Mutating an antibody Fv against a response regulatory domain-containing protein

The target was a response regulatory domain-containing protein, or possibly one domain of it: MSEPLKRVVIADDDDDIRTLMMIAAGRAGVEIVAAVDNGLAALAAVRTGDIDLAVLDISMPGLNGVEVAGAIRGDTGMRSTLILMVSASVQLLTDHGVVADRSDSFIIKPFSPRLLSQRIREMLAIGEPA

The starting antibody Fv: VH: QVQLQESGPGLVKPSETLSLTCTVSGFSGDILIVHWVRQAPGKGLEWLGVIVRSGVTNYNTPFTSRLTISVDTSKNQFSLKLSSVTAADTAVYYCARLSKAAFKHWGQGTLVTVSS VL: EIVLTQSPDFQSVTPKEKVTITCRASQSIIGGLHWYQQKPDQSPKLLIKHASELVSGIPSRFSGSGSGTDFTLTINSLEAEDAATYYCQQSKQLPFTFGQGTKLEIK

In silico complex, binder last:
């Protein structure tokens, strides 16, 4: 009997990076509920409920990833959603005040699909696909 | 701006391998991702697959056994090979790129006919 | 895989009339439904992104609407140059998929 797939939202305004994230998430064996290019759409997708993980780029138009993470944590219906922040550098994480308080993990760009897929599986406690 | 150009033979014999090239110009970033889409005459658009310049790919399920997408990073040239072709593979083949989540940049397309 | 079903497959239309094309998705789509126009012997041309965002340079007679599983492309006052085939496409997940197309011809 197979278990329901974990449900993931992906947000990055860079078309190439977002495609890379979609490849990685597919390899991790999750359901991509939304792959969006802005923070408002990301937050709307998490609000649909039952989202296990949000993979958020920091630098997005409208709400940035830090602001989306803050909104998730501030809402009792969403605050159990795990948050993986994606950043161009460690310095950018520091500049935006992205400390452990607003995310459960982070990845620095550029990343391989394998690295991201492994991080997703680890955060969601998913075994290796067959 | 980013420009895409497909090229390759217009005629391929049944059971042989269809081979096409997409050349990308006007791009200066570190990550380059190209999608391939085809359209049989009088039919709709069909997404074939995607490649990252690093060589990582994702193929549409019906094509996983016959399709190979590859890249020559020194030339920003992306290749598509489809083996064991039949008349059903006759189509216009496009390479394309996303802008703001949608396919804004398309090559002109190249018709490949599979015929004896 | 997400299946997109357009309606109608074909429509013969009179200039100046309002035309409506629908796209139904087999799964709910958030922020990833796009519309294209394709004229004979040409590459597809992006019209509408994210269900309702008109692309720069596209005439304002085109509009898009919808959410969830039901989406609509509207041509408010059809012009002769709008005779083409129209496709919806989803970018929610790989593989990307297109609707089967809606061909519009001028009466």

The site was largely helical. It combined acidic residues (Asp15, Asp16 and, in a loop, Asp37) with nonpolar ones (Leu20, Met22, Ile23, Val33 and Ala45). At the start, the heavy chain's third binding loop, CDR-H3, met Asp15 and Asp16, while CDR-H2 covered Leu20 and Ile23. The light chain reached from Met22 to Val33, Asp37 and Ala45.

Antibody residues carry the prefix H: or L: for the heavy or light chain, and target residues have none. Numbering is sequential along each chain. All structures and outcomes here were computed, so every effect on binding is a prediction rather than a measurement.

1. With the starting design as the reference, isoleucine in place of L:Phe96 gave a far poorer predicted binder. The phenylalanine, in CDR-L3, had rested against Met22, and the variant could not be placed reliably on the target. Aromatic rings pair well with methionine, and a smaller, branched side chain may have been unable to fill that role.

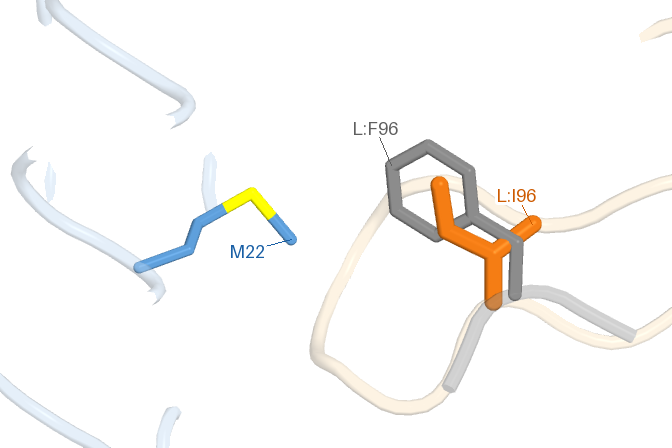
Isoleucine (orange) in place of L:Phe96 (gray), beside the target's Met22 (blue). Only one of the repeated predictions is pictured each time, with dashes for its possible hydrogen bonds; a bond that most other predictions lack is treated as absent in the text.

2. Tryptophan in place of L:Lys92 was expected to hurt binding. The lysine, also in CDR-L3, had lain against Val33 on a target strand. No dependable binding arrangement emerged with tryptophan, so it is only an inference that the rigid ring fitted less easily than a flexible chain.

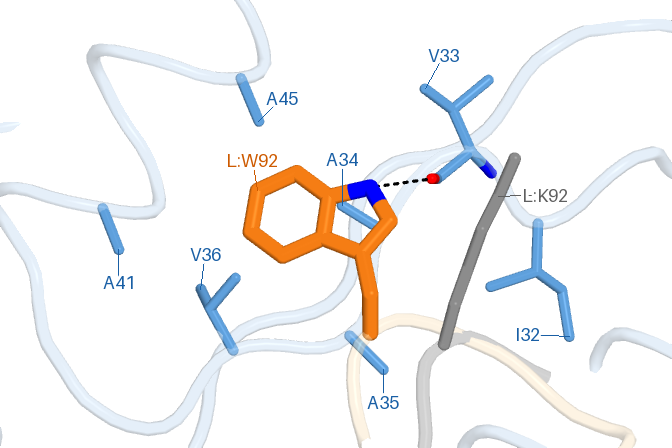
Tryptophan in place of L:Lys92, with target residues including Val33, Ala34 and Ala35.

3. Serine in place of H:Lys100 made a better predicted binder, which became the reference. Both residues hydrogen-bonded to Asp15 through the CDR-H3 backbone, so the contacts did not explain the gain. A small side chain may simply have been easier to accommodate in this loop.

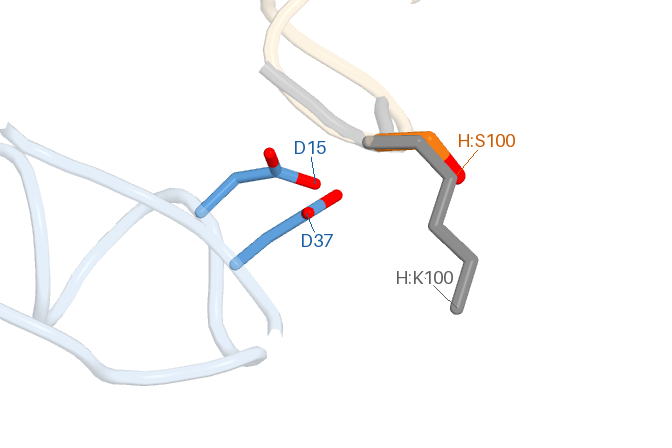
Serine in place of H:Lys100, near the target's Asp15 and Asp37.

4. Tyrosine in place of L:Ile30 was expected to hurt greatly, and the reference stayed. The isoleucine, in CDR-L1, had made a nonpolar contact with Ala45 on a helix, whereas the variant's position on the target was uncertain. The compact isoleucine perhaps matched that surface better than a long aromatic group.

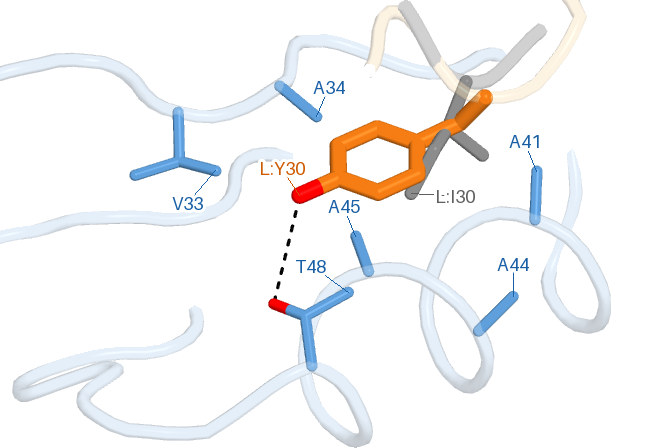
Tyrosine in place of L:Ile30, with target residues including Val33, Ala45 and Thr48.

5. Asparagine in place of H:Leu98 produced a much poorer predicted binder. The leucine, in CDR-H3, had sat against Asp15, and the variant gave no trustworthy model of the complex. Asparagine is roughly similar in shape but polar, which suggested that leucine's nonpolar bulk mattered even beside an acid.

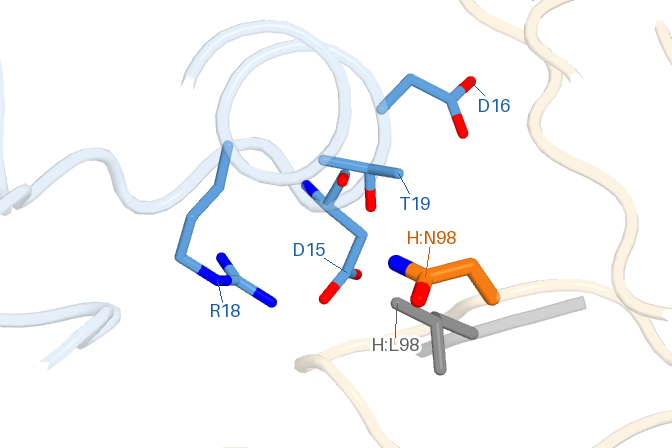
Asparagine in place of H:Leu98, overlaid on the earlier design's pose, with the target's Asp15, Asp16, Arg18 and Thr19.

6. With leucine in place of L:Ile30, the design was a far poorer predicted binder. Both isomers touched Ala45, leaving no lost contact to account for the drop. Isoleucine branches closer to the backbone, and that shape may have mattered more than hydrophobicity alone.

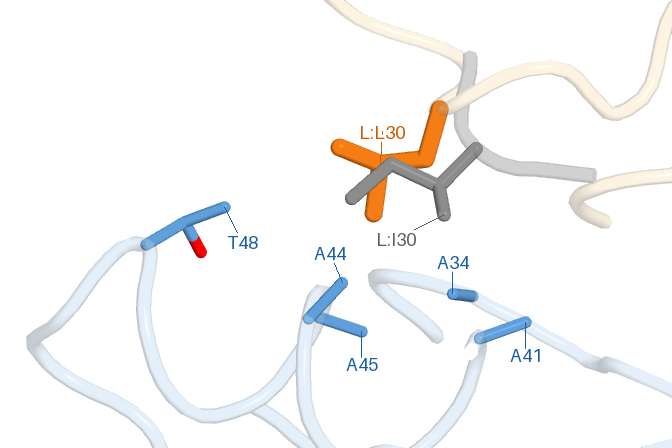
Leucine in place of L:Ile30, with target residues including Ala41, Ala44 and Ala45.

7. Phenylalanine in place of H:Ile33, together with threonine in place of H:Ala101, was expected to help, and both entered the reference. In CDR-H1, the isoleucine had contacted Asp16 and Thr19, while the phenylalanine only grazed Asp16. In CDR-H3, threonine kept the backbone hydrogen bond to Asp15 and, being larger than alanine, also reached Arg18 and Asp37. Elsewhere, H:Val52 met Thr19 and H:Arg53 formed a salt bridge with Asp16, while H:Ile31 lost its contact with Asp16. Neither mutation could be credited alone.

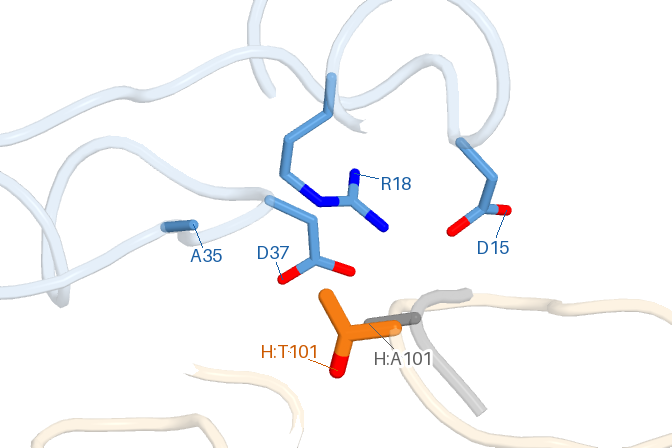
Threonine in place of H:Ala101, with the target's Asp15, Arg18, Ala35 and Asp37.

8. Leucine in place of L:Gly31 yielded a poorer predicted binder and was set aside. Neither residue made lasting contact with the target from this CDR-L1 position, but the interface shifted. H:Ser100 gained a hydrogen bond to Asp37, L:Ile30 reached Val33, and L:Lys92 paired with Glu31, while the salt bridge from H:Arg97 to Asp16 disappeared. That loss, or the loss of glycine's backbone freedom, may have outweighed the additions.

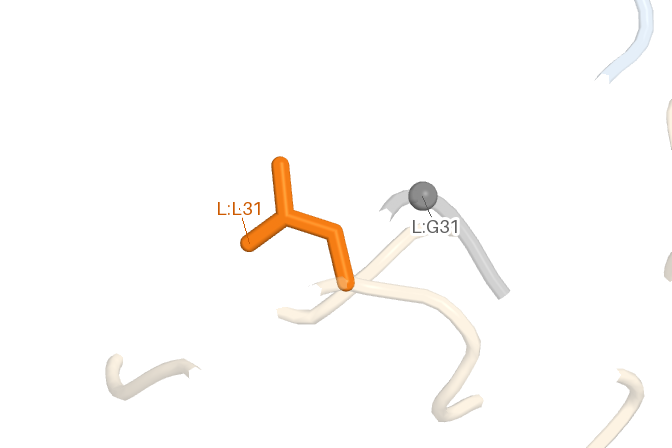
Leucine in place of L:Gly31, with no target residue near enough to draw.

9. Lysine in place of H:Ser100, reversing round 3, was expected to hurt considerably, so serine stayed. The backbone hydrogen bond to Asp15 again persisted and offered no explanation. In both backgrounds, nearby acidic residues were not enough to make a long, positive side chain favorable.

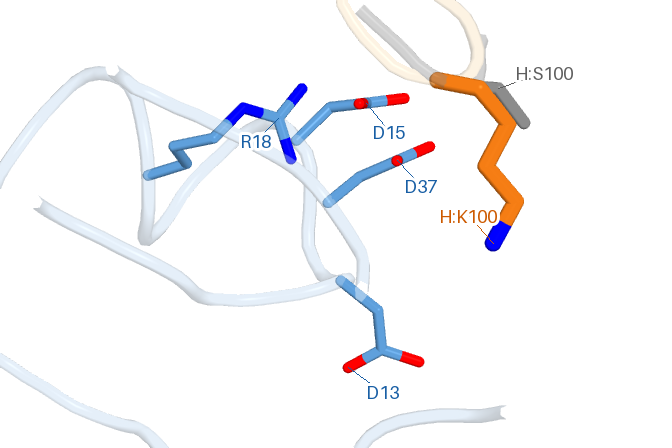
Lysine in place of H:Ser100, with the target's Asp13, Asp15, Arg18 and Asp37.

10. Serine in place of H:Val52 gave a better predicted binder and was carried forward. The valine, in CDR-H2, had touched Thr19, Leu20 and Ile23, whereas serine had no consistent target contact. The salt bridge from H:Arg53 to Asp16 also went. In exchange, H:Ile31 returned to Asp16, and H:Phe33 gained a backbone hydrogen bond to Asp16 and settled against Thr19. The smaller residue plausibly made room for CDR-H1 to seat on the helix.

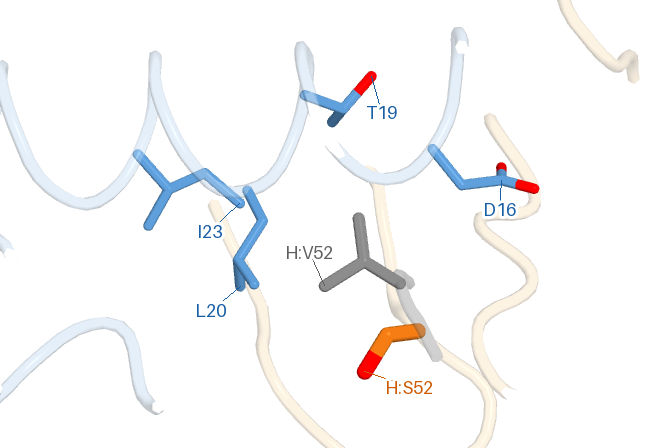
Serine in place of H:Val52, with the target's Asp16, Thr19, Leu20 and Ile23.

11. Tryptophan in place of H:Thr57 left predicted binding about the same, and threonine was retained. This CDR-H2 position hydrogen-bonded to Arg27 through its backbone in both designs, which probably explained its tolerance of a much larger side chain.

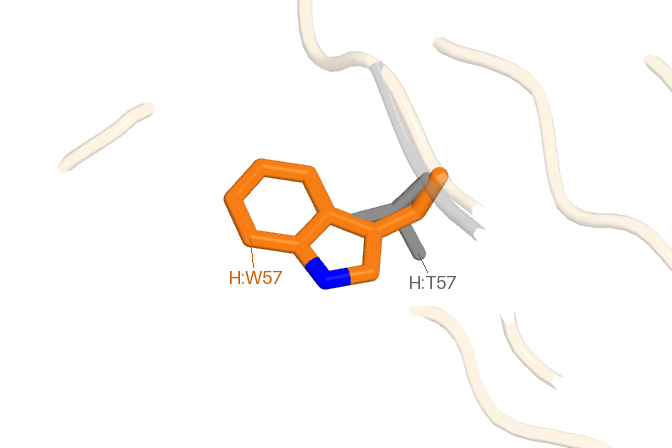
Tryptophan in place of H:Thr57, with no target residue within drawing distance.

12. Alanine in place of H:Ser52 was expected to make little difference and was not adopted. Neither residue engaged the target steadily, although the hydrogen bond from L:His50 to Asp37 was lost. Taken with round 10, this suggested that small size mattered here more than serine's hydroxyl.

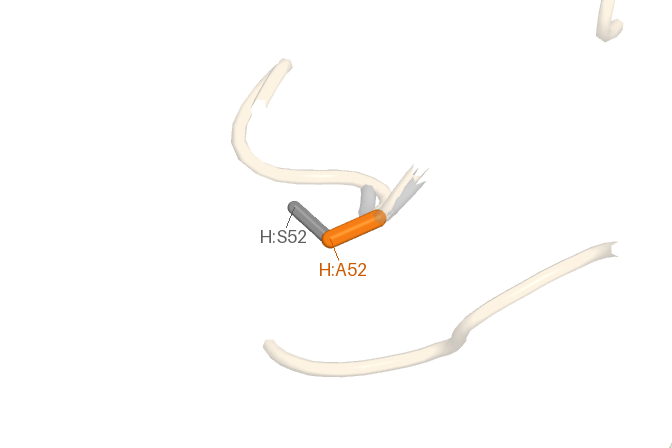
Alanine in place of H:Ser52, with no target residue close enough to appear.

13. Asparagine in place of H:Ile31 and glutamine in place of H:Thr101 gave a comparable predicted binder, leaving the reference as it was. The asparagine kept isoleucine's contact with Ile17 but lost Asp16. Glutamine preserved threonine's contacts, reached Val36, and hydrogen-bonded to the backbone of Ala35 and Asp37. A gain and a loss may have cancelled, or both mutations may have been neutral.

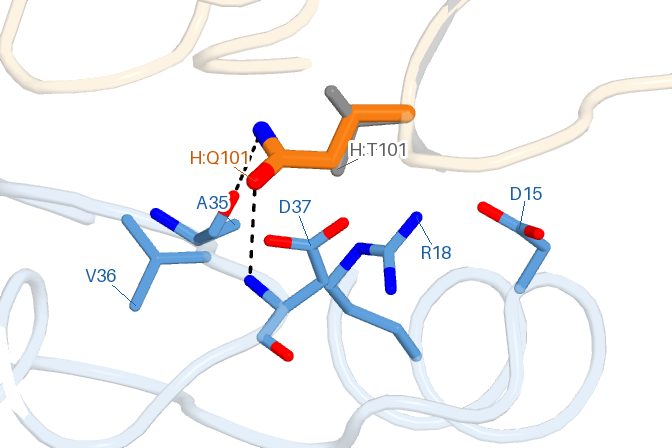
Glutamine in place of H:Thr101, with the target's Asp15, Arg18, Ala35, Val36 and Asp37.

14. Tyrosine in place of L:Ile30, now on the updated reference, was expected to hurt. This time the ring could be located: it lay against Val33, Ala34 and Thr48 but gave up isoleucine's contact with Ala45. As in rounds 4 and 6, isoleucine's particular shape seemed to be preferred.

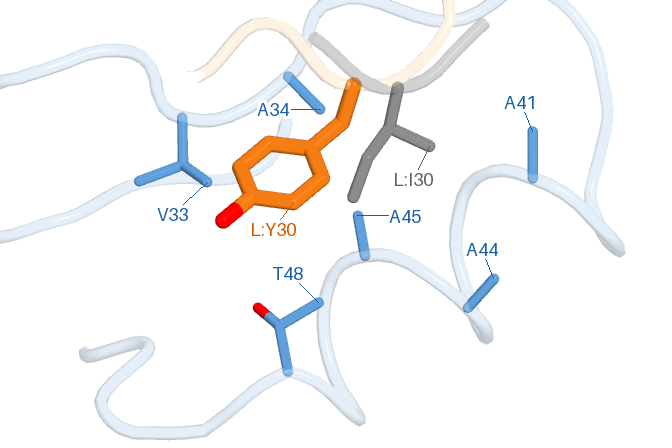
Tyrosine in place of L:Ile30, with target residues including Val33, Ala34, Ala45 and Thr48.

15. Tyrosine in place of H:Leu98 made a much poorer predicted binder. Where leucine had pressed against Asp15, tyrosine only brushed it. L:His50 also lost its hydrogen bond to Asp37, though L:Lys92 gained a salt bridge with Glu31. Together with round 5, this pointed to a need for a medium-sized aliphatic side chain.

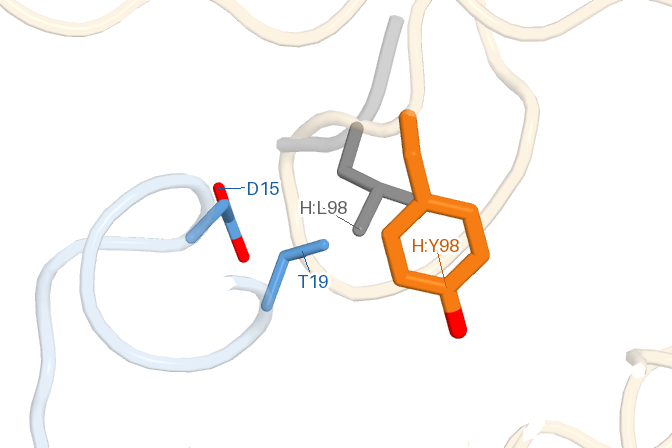
Tyrosine in place of H:Leu98, near the target's Asp15 and Thr19.

16. Threonine in place of H:Ser99, combined with histidine in place of L:Ser91, left predicted binding essentially unchanged, and neither was kept. The threonine, like the serine, only skimmed Asp15. L:Ser91 had scarcely reached Met22 and Ala35, whereas histidine nestled against both and against Arg18, hydrogen-bonding to Arg18 and the Ala35 backbone. The added contacts brought no evident benefit, perhaps because burying polar groups carries a cost or because the threonine offset them.

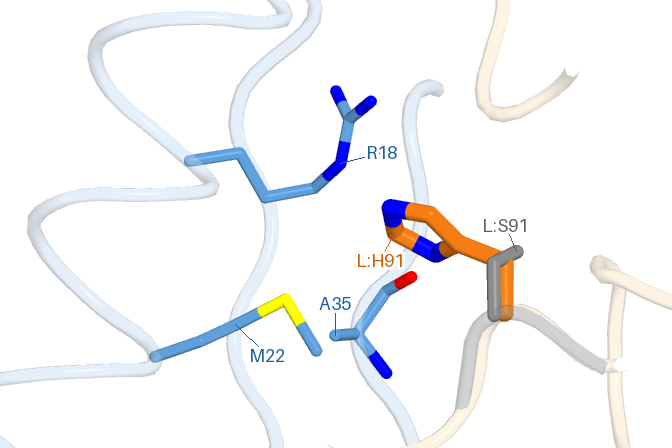
Histidine in place of L:Ser91, with the target's Arg18, Met22 and Ala35.

The best design overall came from round 10 and carried H:Phe33, H:Ser52, H:Ser100 and H:Thr101, with the light chain unchanged. It was a far better predicted binder than the start, with a confidently modelled interface.

Its sequence: VH: QVQLQESGPGLVKPSETLSLTCTVSGFSGDILFVHWVRQAPGKGLEWLGVISRSGVTNYNTPFTSRLTISVDTSKNQFSLKLSSVTAADTAVYYCARLSSTAFKHWGQGTLVTVSS VL: EIVLTQSPDFQSVTPKEKVTITCRASQSIIGGLHWYQQKPDQSPKLLIKHASELVSGIPSRFSGSGSGTDFTLTINSLEAEDAATYYCQQSKQLPFTFGQGTKLEIK

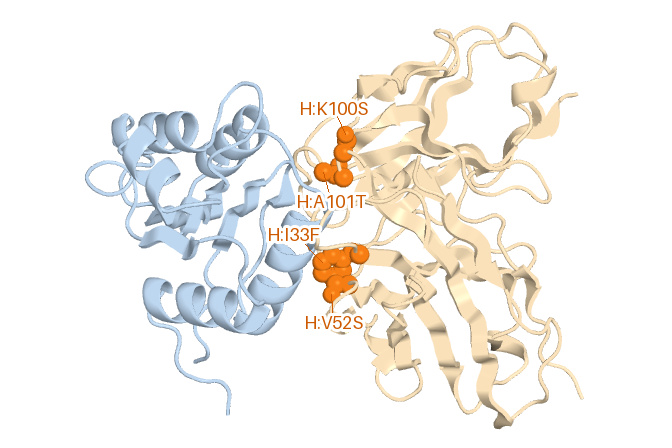
The whole final complex, with the target in pale blue, the antibody in pale orange and the side chains that differ from the start as orange spheres.

Against this target, the predictions favored holding Asp15 through the backbone of H:Ser100 and H:Thr101, with aliphatic H:Leu98 alongside. Asp16 took a salt bridge from H:Arg97 and contacts from H:Ile31 and H:Phe33. That phenylalanine also spanned Thr19, Leu20 and Ile23, and in its presence a small residue, serine or alanine, was preferred at H:52. The benefit of H:Phe33 and H:Thr101 was shown only for the pair. On the light chain, the models favored aromatic L:Phe96 on Met22, branched L:Ile30 on Ala45 and flexible L:Lys92 on Val33, while L:His50 supplied a hydrogen bond to Asp37.

The predictions argued against lysine at H:100, asparagine or tyrosine at H:98, leucine or tyrosine at L:30, added bulk at L:31 or L:92, and isoleucine at L:96. Throughout, they appeared to reward side chains that fitted their neighbours more than those that merely added contacts.